# Editing a minibinder against nicotinamide-nucleotide amidase

The target is nicotinamide-nucleotide amidase from Pseudomonadota.

Target sequence: MTVELISLAERLGEKMRSEGSHLVTAESCTGGWIAQIITAVPGSSQWYDRGFITYTNDSKHELLGVRNETLREHGAVSEETVLQMAEGALLQSPAKYSVAVSGIAGPDGGTAAKPVGTVFLAWGVMQQTTRIERKLFHGNRDEIRQAAVVAALEGLISLVNMT

Starting binder: MTVKEIIEEAIEAVDEMLEEVEDRPGSEELLRQLRYIRFRLRELRDDVDDDDEDALEELEFIMRRAIELFRRFMQ

Every structure and binding outcome here comes from prediction, not from measurement.

## Step 1

What do Phe39Glu, Asp54Asn and Ile62Met do to the starting binder? Phe39 rests against target Gln127, Asp54 sits near the like-charged target Glu69, and Ile62 touches target Leu91.

Result: Computed binding goes down, so the starting design remains the baseline, the best so far. Glu39 finds no stable partner, Asn54 grazes target Arg67 and Glu69, and Met62 still meets Leu91. Losing the ring at 39 may matter, but these edits cannot be separated.

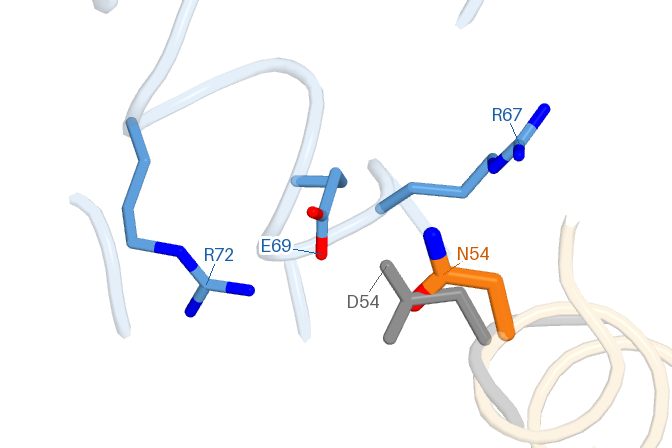
Asp54Asn with target Arg67, Glu69 and Arg72, showing the old side chain in gray, the new in orange and target residues in blue. In every panel, a dashed line is a polar contact in that particular model; only those that persist from model to model count as bonds in the text.

## Step 2

How does Tyr36Ser fare? This tyrosine in binder helix 2 lies across target Leu90, Leu91, Met126 and Gln127.

Result: Predicted affinity falls sharply. Ser36 reaches only Met126, and new contacts elsewhere, including a salt bridge from binder Arg40 to target Glu87, do not compensate. Serine is probably too small to cover this largely hydrophobic patch.

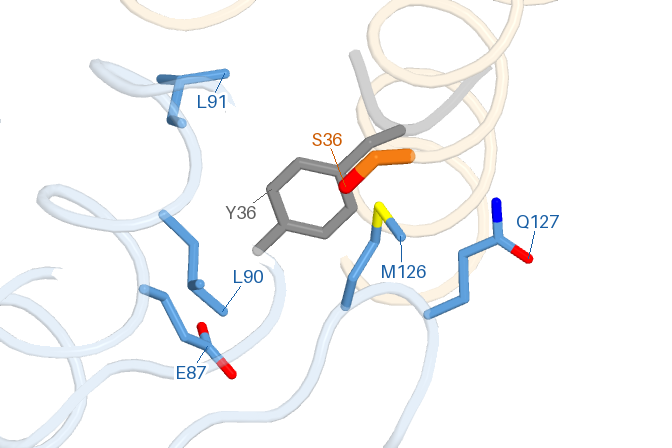
Tyr36Ser with target Glu87, Leu90, Leu91, Met126 and Gln127.

## Step 3

What comes of Phe39Tyr, which adds a hydroxyl to the ring lying against target Gln127?

Result: Computed binding goes up, and Tyr39 joins the baseline. Its partner is still Gln127, so the contacts do not explain the gain. A more polar ring may suit a place beside glutamine.

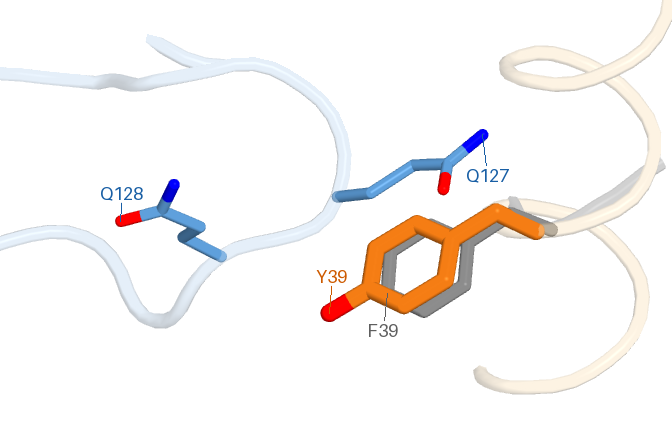
Phe39Tyr beside target Gln127 and Gln128.

## Step 4

What happens with Arg40Ala? The helix 2 arginine leans on target Glu87 and hydrogen-bonds to its backbone.

Result: There is a large fall in predicted affinity. Ala40 touches target Leu91 instead, while binder Phe61 loses its contact with that leucine. A methyl group cannot donate a hydrogen bond, which likely accounts for part of the loss.

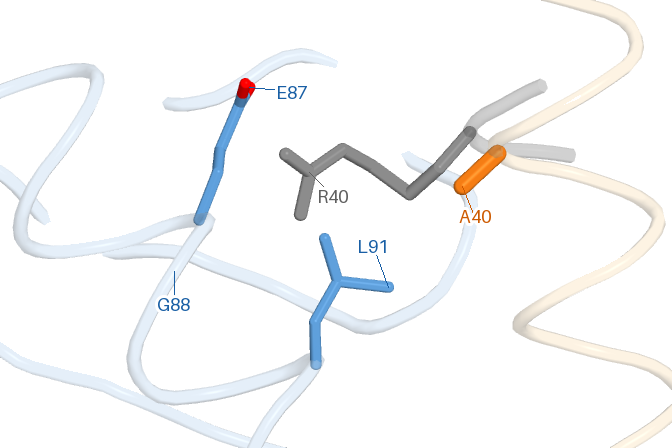
Arg40Ala with target Glu87, Gly88 and Leu91.

## Step 5

What does Arg65Ala do in binder helix 3? Arg65 touches target Leu91 and Gln92 and hydrogen-bonds to the Leu91 backbone, while sitting near the positive target Arg50.

Result: Computed binding goes down steeply. Ala65 only brushes Leu91 and Gln92, and binder Ile62 loses contact with Leu91. The arginine's hydrogen bond and packing apparently outweigh any repulsion from Arg50.

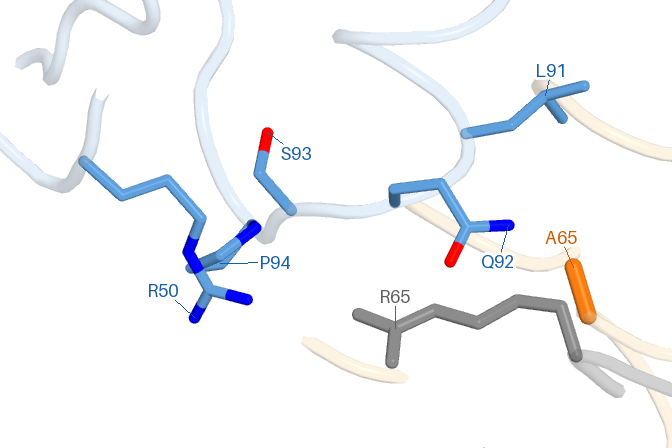
Arg65Ala among target Arg50, Leu91, Gln92, Ser93 and Pro94.

## Step 6

How does the binder respond to Arg32Trp, at a helix 2 position that touches target Met126?

Result: Predicted affinity falls. Trp32 meets the same methionine, and binder Arg40 stops packing against target Glu87. The bulky ring gains no new partner and may shift how the helix sits.

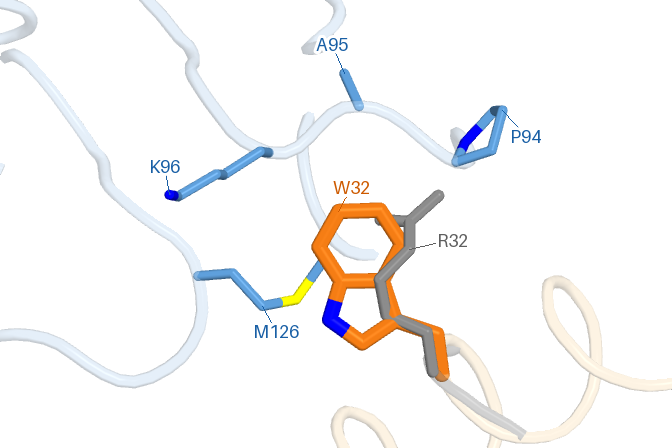
Arg32Trp with target Pro94, Ala95, Lys96 and Met126.

## Step 7

What follows from Tyr39Arg, Arg40Lys and Arg65Gln together? Tyr39 touches target Gln127, while Arg40 and Arg65 hydrogen-bond to the target backbone at Glu87 and Leu91, respectively.

Result: Computed binding goes far down. The binder cannot be placed reliably, so its new contacts are unknown. Disturbing both backbone hydrogen bonds is a plausible cause, though the ring at 39 is also gone.

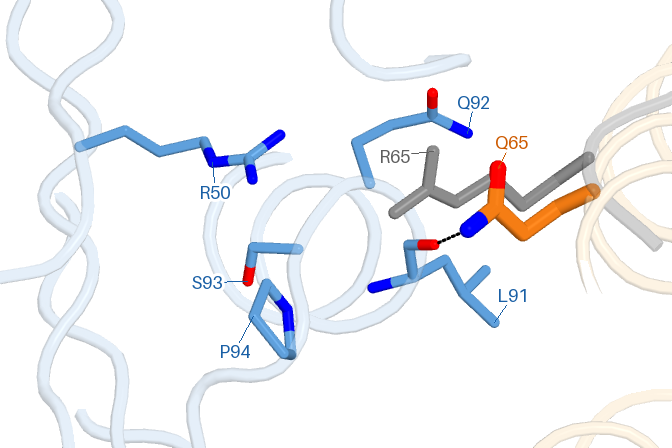
Arg65Gln with target Arg50, Leu91, Gln92, Ser93 and Pro94.

## Step 8

What does Tyr39Thr do alone, putting a small polar side chain in place of the ring against target Gln127?

Result: Predicted affinity falls, and the baseline keeps Tyr39. Threonine scarcely reaches Gln127. Both residues carry a hydroxyl, so the ring's reach and flat surface seem to matter.

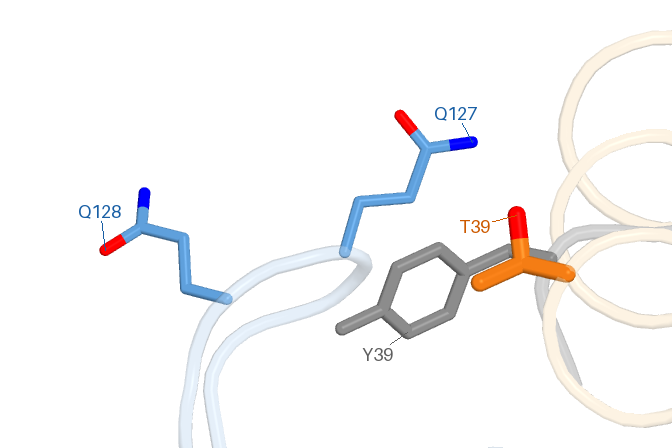
Tyr39Thr beside target Gln127 and Gln128.

## Step 9

What is the effect of Phe61Val? This helix 3 ring nestles among target Leu63, Leu64, Gly65, Leu91 and Gln92.

Result: The edit sends computed binding sharply down and leaves the binder's position uncertain. Valine is hydrophobic too, but probably too short to span these two stretches of the target.

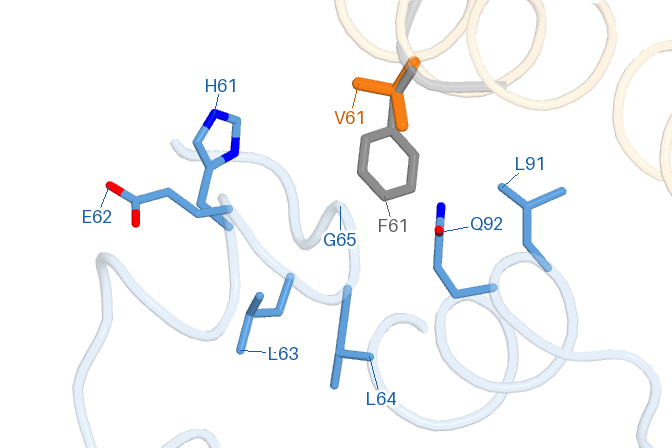
Phe61Val with target Leu63, Leu64, Gly65, Leu91 and Gln92.

## Step 10

What if Phe61Val comes with Arg32Met and Tyr39Asn? In the baseline, Phe61 spans the target patch around Leu64 and Leu91, Arg32 touches target Met126, and Tyr39 touches target Gln127.

Result: Predicted affinity falls far below the baseline, with no dependable model of the complex. Phe61Val could account for this alone, so little can be learned about the other edits.

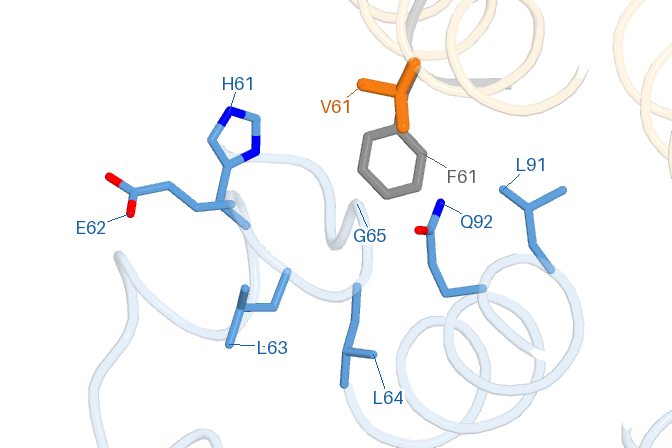
Phe61Val, laid onto the earlier design's pose, with target Leu63, Leu64, Gly65, Leu91 and Gln92.

## Step 11

How does Glu58His fare, given that this helix 3 glutamate forms a salt bridge with target Arg67?

Result: Predicted affinity rises, and His58 is carried forward. It hydrogen-bonds to the backbone of target Gly65 and lies against Gly65 and Arg67. Binder Asp54 now makes a salt bridge with Arg67, and binder Glu57 gains a hydrogen bond to target His61. The gain likely comes from adding contacts while Arg67 stays paired.

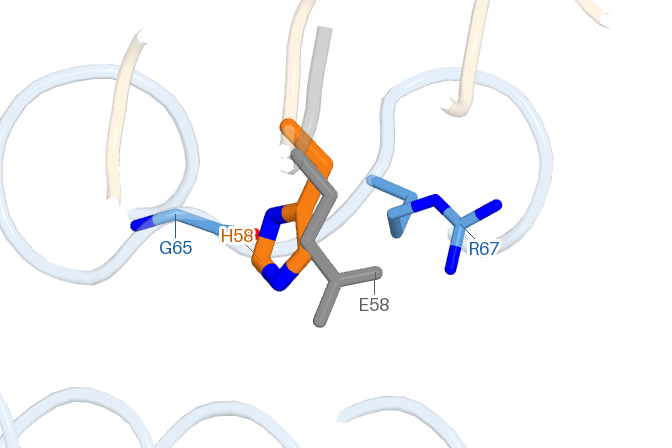
Glu58His beside target Gly65 and Arg67.

## Step 12

What do Gln33Thr, Tyr39Ser and Asp54Tyr do together? Gln33 touches target Pro94, Tyr39 touches target Gln127, and Asp54 pairs with target Arg67 near the like-charged target Glu69.

Result: Computed binding goes down a long way, and the binder's placement is too uncertain to read contacts. Removing both the ring at 39 and the charge at 54 may contribute, but neither edit is isolated.

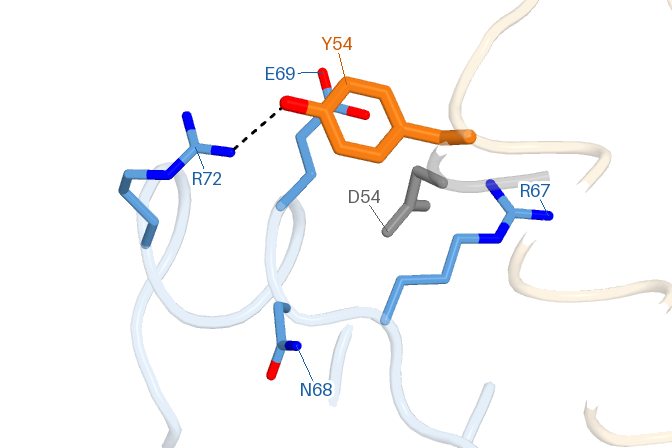
Asp54Tyr with target Arg67, Asn68, Glu69 and Arg72.

## Step 13

What happens when Arg35Glu reverses the charge of a helix 2 residue that only skims target Gln127?

Result: Predicted affinity is essentially unchanged, and the baseline keeps Arg35. Glu35 touches Gln127 just as lightly, suggesting that charge matters little at this edge of the interface.

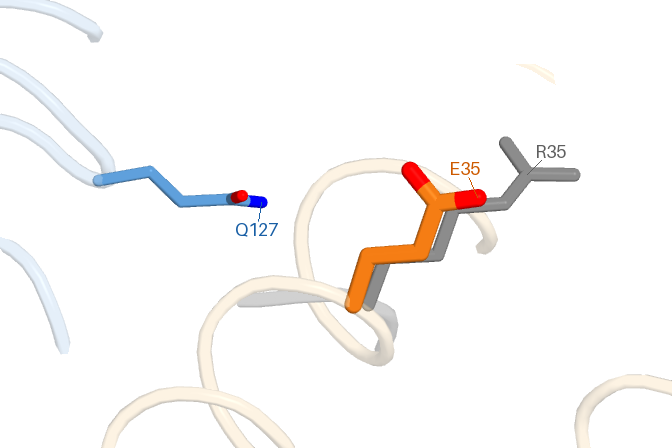
Arg35Glu near target Gln127.

## Step 14

What comes of shrinking side chains with Glu29Ser, Ile37Val and Ala55Gly? Glu29 rests on target Pro94, while Ile37 and Ala55 graze target Leu91 and Arg67, respectively.

Result: Computed binding goes up, and all three edits enter the baseline. Each new residue only brushes its predecessor's partner, and binder Arg32 loses contact with target Met126. These contacts do not explain the gain, and no single edit can take the credit.

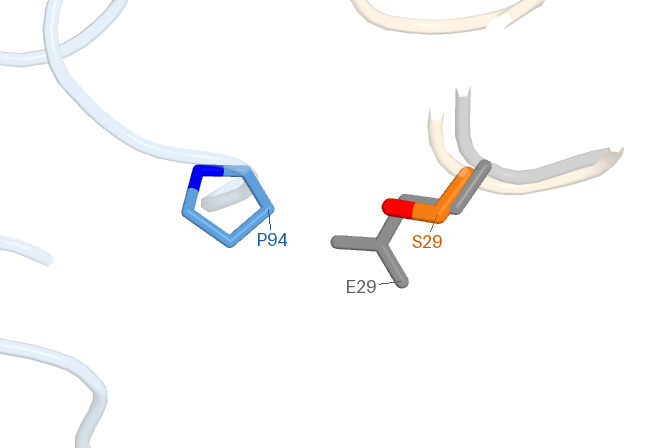
Glu29Ser near target Pro94.

## Step 15

How do Arg40Lys, Glu57Tyr and Phe61Tyr combine? Arg40 hydrogen-bonds to the backbone of target Glu87, Glu57 hydrogen-bonds to target His61, and Phe61 covers the target patch around Leu64 and Leu91.

Result: Predicted affinity falls, and the edits are dropped. Tyr61 keeps the ring's contacts and adds hydrogen bonds to target Gln92 and the target backbone at Leu63 and Gly65. Lys40 forms a salt bridge with Glu87 and Tyr57 leans on His61, but both earlier hydrogen bonds vanish. Those losses, or the cost of burying a hydroxyl, may outweigh the additions.

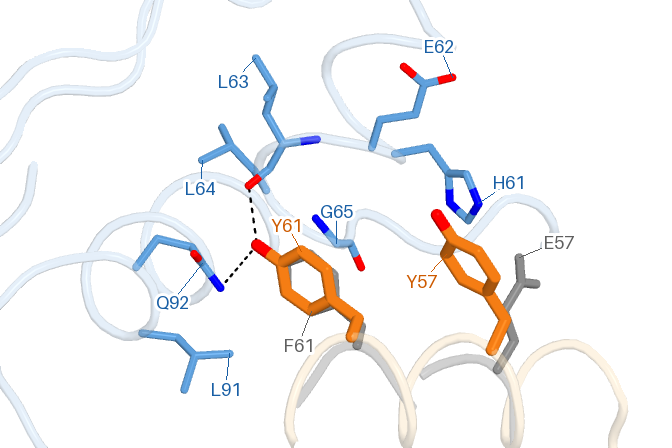
Phe61Tyr and Glu57Tyr with target His61, Leu63, Leu64, Gly65, Leu91 and Gln92.

## Step 16

What follows from Tyr39Gln, Asp54Asn and Ile62Phe? Tyr39 lies against target Gln127, Asp54 forms a salt bridge with target Arg67, and Ile62 touches target Leu91.

Result: Computed binding goes steeply down, and no trustworthy arrangement of the complex emerges. The lost ring, the neutralized charge or crowding near Leu91 could each play a part.

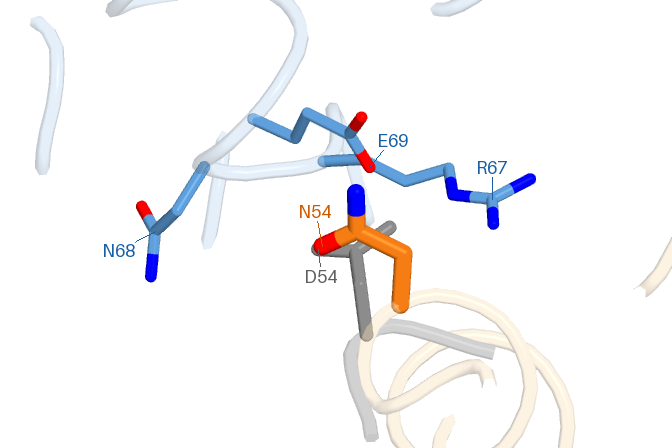
Asp54Asn, laid onto the earlier design's pose, with target Arg67, Asn68 and Glu69.

## Step 17

What does Arg35Glu do now that the baseline carries Ser29, Val37 and Gly55? Arg35 still makes glancing contact with target Gln127.

Result: Predicted affinity holds about level, and the edit is not kept. Glu35 also hardly meets Gln127, consistent with a peripheral position.

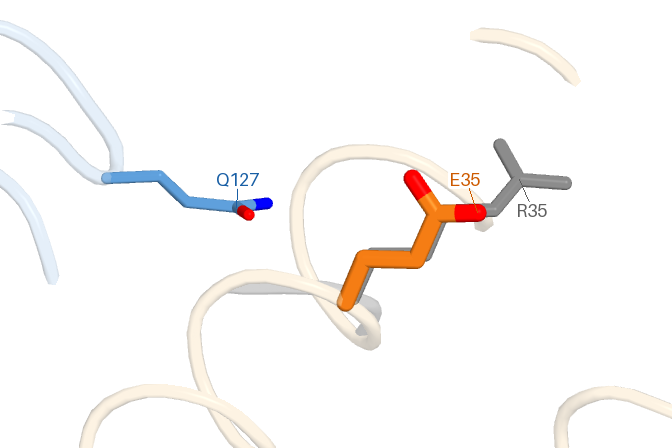
Arg35Glu beside target Gln127.

## Which design comes out best?

The last baseline carries Phe39Tyr, Glu58His, Glu29Ser, Ile37Val and Ala55Gly. Its computed binding is far above that of the start, and its interface is predicted with confidence.

Final binder: MTVKEIIEEAIEAVDEMLEEVEDRPGSESLLRQLRYVRYRLRELRDDVDDDDEDGLEHLEFIMRRAIELFRRFMQ

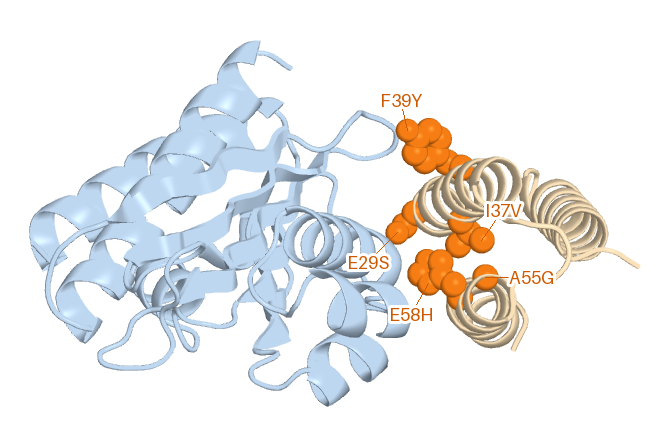
The whole final complex, with the target pale blue, the binder pale orange and side chains that differ from the start as orange spheres.

## What does this target want from a binder?

The predictions favor large aromatic side chains on the hydrophobic surface around target Leu91: binder Tyr36 toward target Leu90 and Met126, and binder Phe61 toward target Leu63 and Leu64. At binder position 39, against target Gln127, they prefer tyrosine to phenylalanine or threonine.

They also favor hydrogen bonds to the target backbone, from binder Arg40, His58 and Arg65 to target Glu87, Gly65 and Leu91, respectively. Binder Asp54 and Glu57 appear to add support through target Arg67 and His61, though neither is edited alone.

The clearest thing to avoid is shrinking binder positions 36, 40, 61 or 65, each of which costs much predicted affinity. Tryptophan at 32 is also disfavored. The margins are more forgiving, with either charge tolerated at 35 and smaller residues at 29, 37 and 55 favored as a group.